# Nanobody substitutions against ribonuclease VapC

The target is ribonuclease VapC from Actinomycetes.

Target sequence: MIVIDNSVLVAALVGPDPLSSAIRQRLAVEQVVAPDLIDVEAASLLRGFVRSGRLTDQQADRAVAALAAFPLERVPHARLLPGIWSLRETLTAYDATYVALAVSLGATLVTGDRRLAKGAGARCVVEVIGGR

Starting nanobody, numbered sequentially along the chain: EVQLLESGGGEVQPGGSLRLSCAASGFTFSDGVMSWYRQAPGKQREWVSVILAGPFTHYAESVKGRFTISRDNAKNTLYLQMSSLRAEDTAVYYCARIVGSLLHGGPTSWGQGTLVTVKP

In silico complex, binder last:
Amino acid sequence: MIVIDNSVLVAALVGPDPLSSAIRQRLAVEQVVAPDLIDVEAASLLRGFVRSGRLTDQQADRAVAALAAFPLERVPHARLLPGIWSLRETLTAYDATYVALAVSLGATLVTGDRRLAKGAGARCVVEVIGGR
Amino acid sequence: EVQLLESGGGEVQPGGSLRLSCAASGFTFSDGVMSWYRQAPGKQREWVSVILAGPFTHYAESVKGRFTISRDNAKNTLYLQMSSLRAEDTAVYYCARIVGSLLHGGPTSWGQGTLVTVKP
């Protein structure tokens, strides 16, 4: 069981190979969990890719469909709020949502974001994907 | 400065084996995403294999089951064990470090390459 953040999910959907295919394989061998927030963050990033010309409209439509169908257990935020709030001195609420979920499940947080990994490292096990 | 130094290339018969090495310096090796690429004459450089900062490995379909990527963090060395070699595996093999975000990251540091020739 692992918790993933937006960096991992979007890379799995539309990232460049070989990292995208490696990430998809890494996720395929786990029960993957994330807060509901991940969907909104992913959709926002995909919109940005269309606006910047990195994706065509058709590519982004396929990515949104793949996001919706991604084998991912989504968790509502309300019960995470005490954990999110407890982390407010060191993490943004957005980052704290992923960390609070990983702590609540005793799960490894898998992320490509080294800033999140550093902020989370005292609180849960972190697996960093992507180069430094 | 990041340095990557490949070695272990040479001539081999079809079906043979070689082990490539890449000595790395100038970064924290255990944190790195490391990869092998190859470039056959007249072709674009293509990805062969990647190893993530953890123990997870992934392979191009054309080499899956024949090649094994590994790393020795104590020696700052990346390896590619190649077996069941075919003429189509003839190429210059490059060690690469992948840096950056998962969305924009790609090879940023390259070695000089080591030539592998599979002769009929």

Nothing here is measured experimentally: both the structures and the binding effects are computational predictions.

## 1. Gly105Arg

Gly105Arg, in CDR3, reduces predicted binding. The glycine only grazes target Pro16, and the mutant cannot be placed reliably on the target. A long, charged side chain may suit this spot poorly. The starting nanobody remains the baseline.

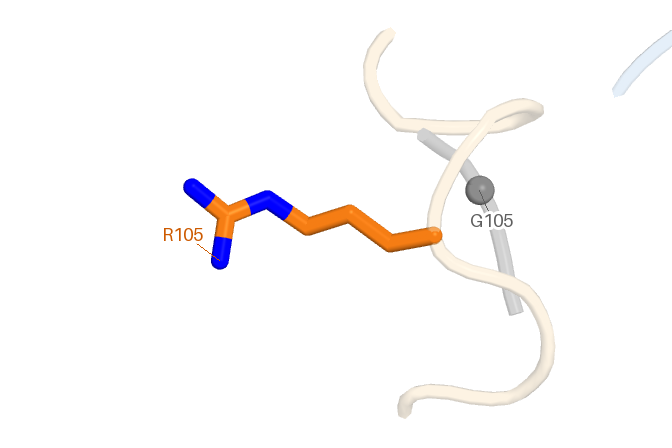
Gly105Arg laid onto the earlier pose, with no target residue near enough to draw; close-ups show old side chains in gray, new ones in orange and target residues in blue. In every panel, a dashed line is a polar contact in that particular model; the text follows the consensus of the predictions, so the two can differ.

## 2. Phe56Pro

With Phe56Pro in CDR2, predicted affinity increases. Phenylalanine lies against target Ala22, Gln25 and Arg26, whereas proline makes no lasting contact. Packing against target Ser21 also passes from binder His58 to framework Trp47. These contacts do not explain the gain, but the mutant becomes the baseline.

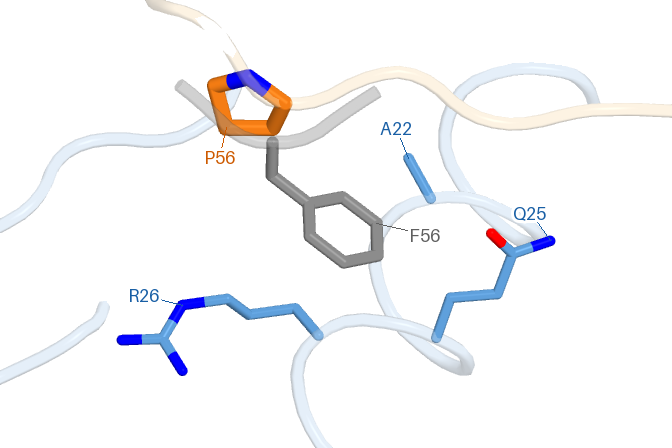
Phe56Pro beside target Ala22, Gln25 and Arg26.

## 3. Gly32Tyr and Pro56Phe

Combining Gly32Tyr in CDR1 with Pro56Phe in CDR2 improves predicted binding. Tyrosine reaches target Arg132 where glycine had no stable contact, and Phe56 returns to its helical patch. Binder Asp31 gains a backbone hydrogen bond with Arg132, although binder Gly100 loses one with target Gly131.

Both substitutions carry forward. This mutant differs from the start only by Tyr32, so the tyrosine accounts for its advantage over that sequence.

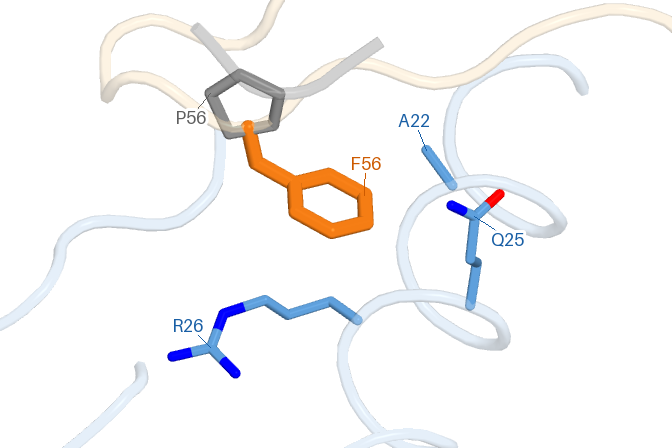
Pro56Phe with target Ala22, Gln25 and Arg26.

## 4. Gly54Ser

The CDR2 substitution Gly54Ser is predicted to stabilize the complex. Glycine has no consistent partner, while serine rests against target Glu127 and hydrogen-bonds to it. A small hydrogen-bond donor suits an acidic neighbor, which probably explains the gain. Ser54 joins the baseline.

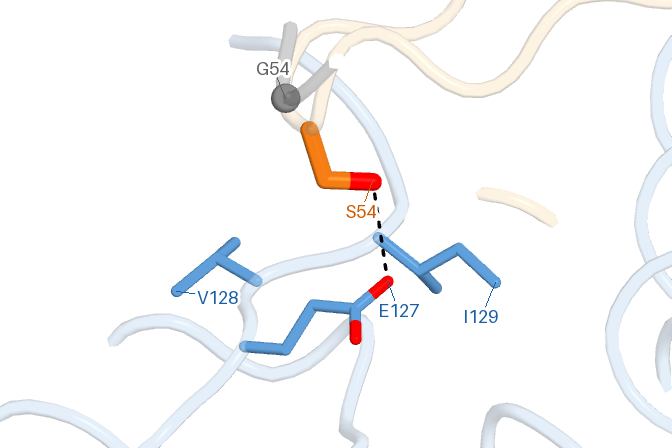
Gly54Ser near target Glu127, Val128 and Ile129.

## 5. Asp31Ile

Predicted affinity decreases sharply with Asp31Ile in CDR1. Aspartate holds target Arg132 through packing, a backbone hydrogen bond and a salt bridge. Isoleucine keeps only the packing, suggesting that nonpolar contact cannot replace the polar interactions here. Asp31 stays.

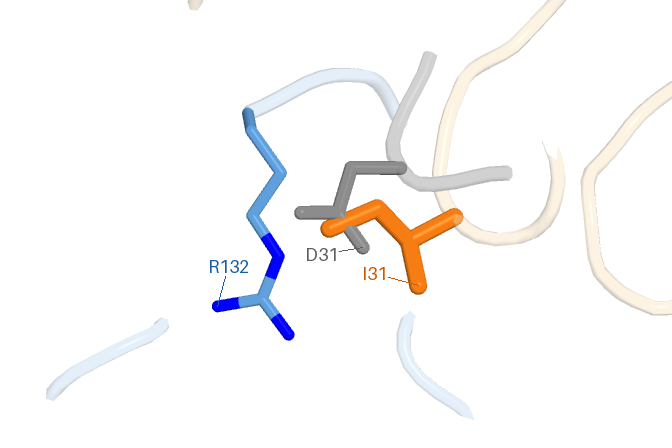
Asp31Ile next to target Arg132.

## 6. Ser54Leu and Gly100Glu

Ser54Leu in CDR2 and Gly100Glu in CDR3 together make the nanobody far less likely to bind, by the model. In the baseline, Ser54 hydrogen-bonds to target Glu127, and the Gly100 backbone pairs with that of target Arg132. The mutant has no dependable modelled arrangement. Leucine lacks serine's hydroxyl and glutamate adds bulk and charge, but their effects cannot be separated. Neither is kept.

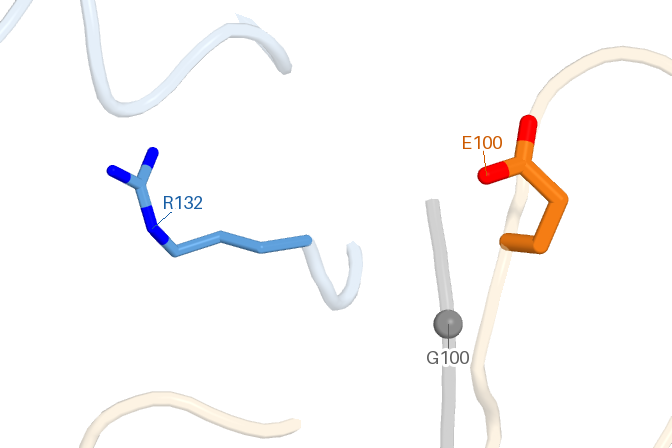
Gly100Glu with target Arg132.

## 7. Ala53Ser

Ala53Ser, in CDR2, leaves predicted binding essentially unchanged. Alanine brushes target Gly130 and Gly131, while serine hydrogen-bonds to the backbone of target Val128 and Gly130. Those bonds may only repay the cost of taking the hydroxyl out of water. The baseline keeps Ala53.

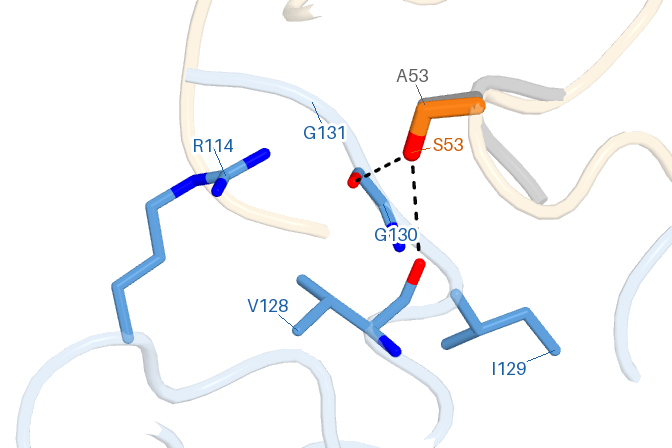
Ala53Ser among target Arg114 and Val128 through Gly131.

## 8. Ser54Asn

Predicted affinity is about the same with Ser54Asn in CDR2. Asparagine preserves the hydrogen bond to target Glu127, though not serine's packing against it. This supports the idea that the bond matters more than which small polar residue supplies it. Ser54 remains.

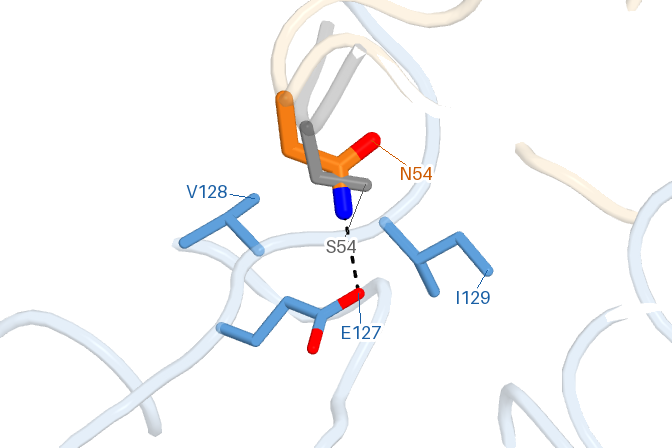
Ser54Asn beside target Glu127, Val128 and Ile129.

## 9. Gly105Leu

Gly105Leu, in CDR3, improves predicted binding. Leucine settles against target Pro16 and Leu19, which glycine scarcely reaches, while binder Ile98 gives up its contact with Leu19. Nonpolar surroundings would explain why leucine helps where arginine does not. Leu105 is carried forward.

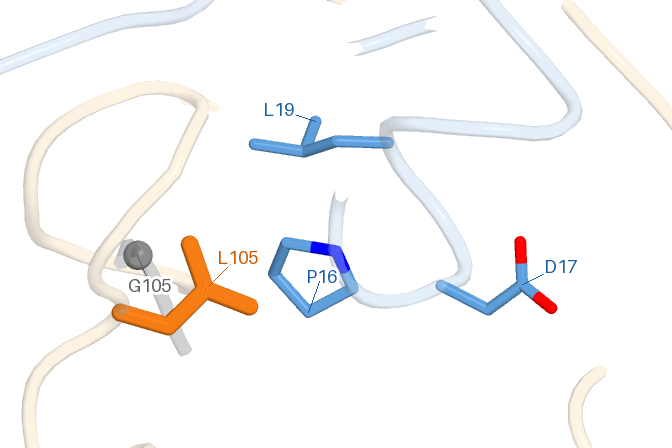
Gly105Leu with target Pro16, Asp17 and Leu19.

## 10. Leu103Phe

The CDR3 substitution Leu103Phe is predicted to destabilize the complex severely. Leucine fits against target Val10, Ala11 and Phe49, and its backbone hydrogen-bonds to target Arg54. The mutant yields no trustworthy structure, so the cause is uncertain, but a larger, rigid ring may not fit among these helical residues. Leu103 stays.

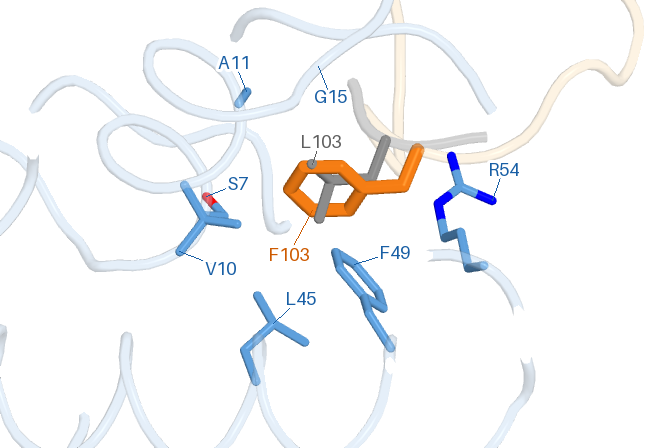
Leu103Phe amid target residues including Val10, Ala11, Phe49 and Arg54.

## 11. Gly100Asp

With Gly100Asp in CDR3, predicted affinity increases. Aspartate retains glycine's backbone hydrogen bond with target Arg132 and adds packing and a salt bridge. Binder Asp31 meanwhile leaves Arg132 and forms a salt bridge with target Arg114. Each arginine now has its own acidic partner, a plausible source of the gain. This mutant becomes the baseline.

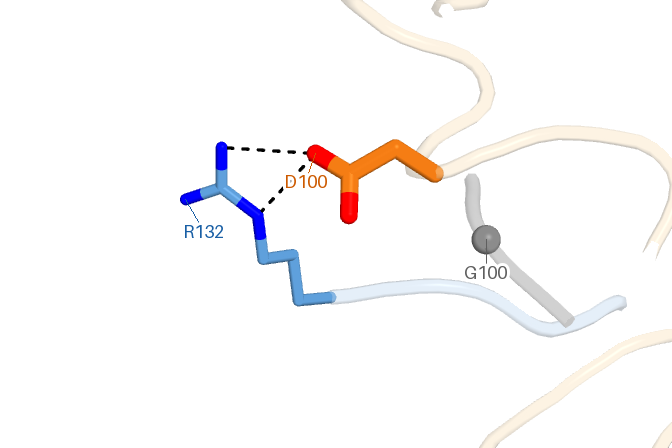
Gly100Asp beside target Arg132.

## 12. Asp100Ser

Asp100Ser, in CDR3, greatly reduces predicted binding. The salt bridge and backbone hydrogen bond to target Arg132 disappear, leaving serine in only faint contact with it and target Gly131. Elsewhere, binder Val33, Tyr37 and Ile98 lose contacts with target Ile129, Asp17 and Pro18, respectively. Asp100 appears to help seat the wider interface, and it is retained.

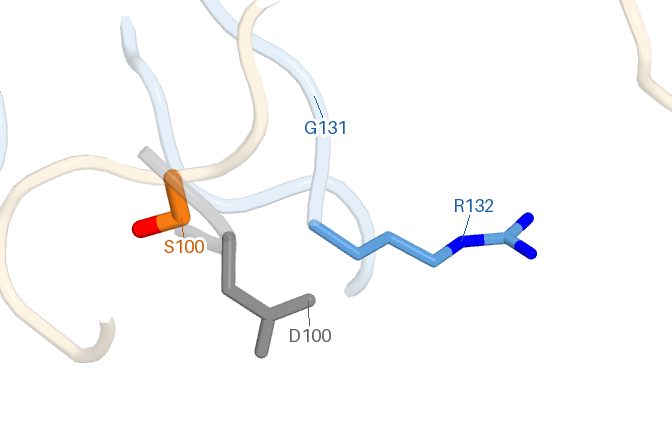
Asp100Ser near target Gly131 and Arg132.

## 13. Ala53Asp

By the model, Ala53Asp in CDR2 makes binding much less likely. In this baseline, Ala53 forms a backbone-to-backbone hydrogen bond with target Ile129, which aspartate merely leans against. Binder Val33 also loses its packing with target Ile129 and Gly130. Since serine is tolerated in mutant 7, aspartate's charge or extra size is the likely problem. Ala53 stays.

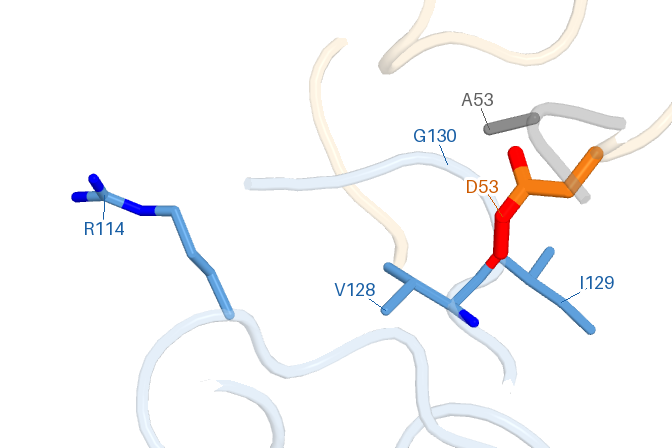
Ala53Asp with target Arg114, Val128, Ile129 and Gly130.

## 14. Phe56Leu

Predicted affinity decreases steeply with Phe56Leu in CDR2. The ring lies against target Gln25 and Arg26, and the mutant has no convincing placement. A flat ring may suit these side chains better than branched leucine does. However, proline outperforms phenylalanine in the starting background, so an aromatic residue is not always required. The baseline keeps Phe56.

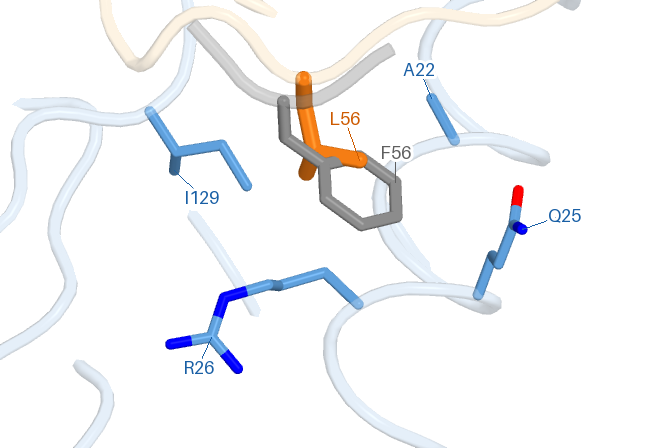
Phe56Leu near target Ala22, Gln25, Arg26 and Ile129.

## 15. Asp100Gln and Leu105Phe

Asp100Gln and Leu105Phe, both in CDR3, are together predicted to destabilize the complex strongly. Position 100 trades its interactions with target Arg132 for a hydrogen bond to the target Ser7 backbone and contact with target Leu19. Leu105 sits against target Phe49 in this baseline, whereas Phe105 meets target Ala11, Gly15 and Pro16. The lost salt bridge echoes mutant 12, but either substitution could contribute. Neither carries forward.

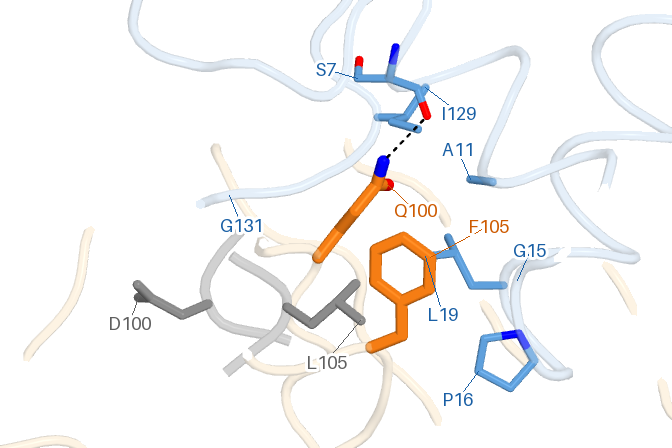
Asp100Gln and Leu105Phe, with the old binder laid onto the new pose, near target residues including Ser7, Ala11, Pro16 and Leu19.

## 16. Ala53Ser and Phe56Lys

Pairing Ala53Ser with Phe56Lys in CDR2 reduces predicted binding by a wide margin. No reliable structure shows what becomes of the Ala53 backbone bond to target Ile129 or the Phe56 contacts with target Gln25 and Arg26. Ala53Ser alone is neutral in an earlier baseline, so suspicion falls on lysine, which removes the ring and could repel Arg26. The baseline is unchanged.

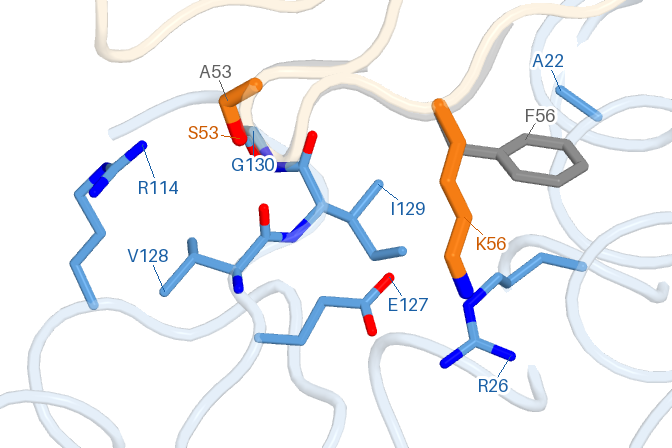
Ala53Ser and Phe56Lys laid onto the earlier pose, near target residues including Ala22, Arg26 and Ile129.

## The best design and what the target favors

Mutant 11 is the best overall, with predicted binding greatly improved over the start. It carries Gly32Tyr, Gly54Ser, Gly100Asp and Gly105Leu, and its interface is modelled with confidence.

Final sequence: EVQLLESGGGEVQPGGSLRLSCAASGFTFSDYVMSWYRQAPGKQREWVSVILASPFTHYAESVKGRFTISRDNAKNTLYLQMSSLRAEDTAVYYCARIVDSLLHLGPTSWGQGTLVTVKP

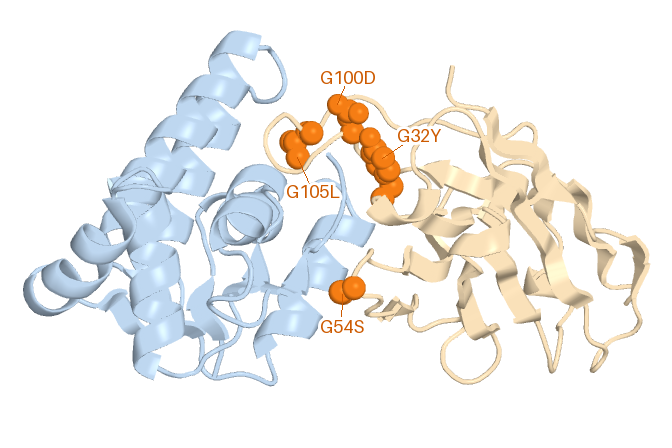
The final complex, with the target pale blue, the binder pale orange and side chains that differ from the start as orange spheres.

The predictions favor aspartates at binder positions 31 and 100, paired with target Arg114 and Arg132. Along the target's C-terminal stretch, they favor Tyr32, a small uncharged residue at 53 beside target Ile129, and a small hydrogen-bond donor at 54 for target Glu127.

Much of the remaining interface is packing. Binder Leu102, Leu103 and Leu105 lie against the target's helices and nearby loops, while binder Tyr37, Trp47, Val50 and Ile98 surround target Pro18. Binder Phe56 and His58 cover the target helix from Ser21 to Arg26.

The predictions argue against removing either aspartate, placing aspartate at 53 or arginine at 105, enlarging Leu103 to phenylalanine, or replacing Phe56 with leucine or, probably, lysine.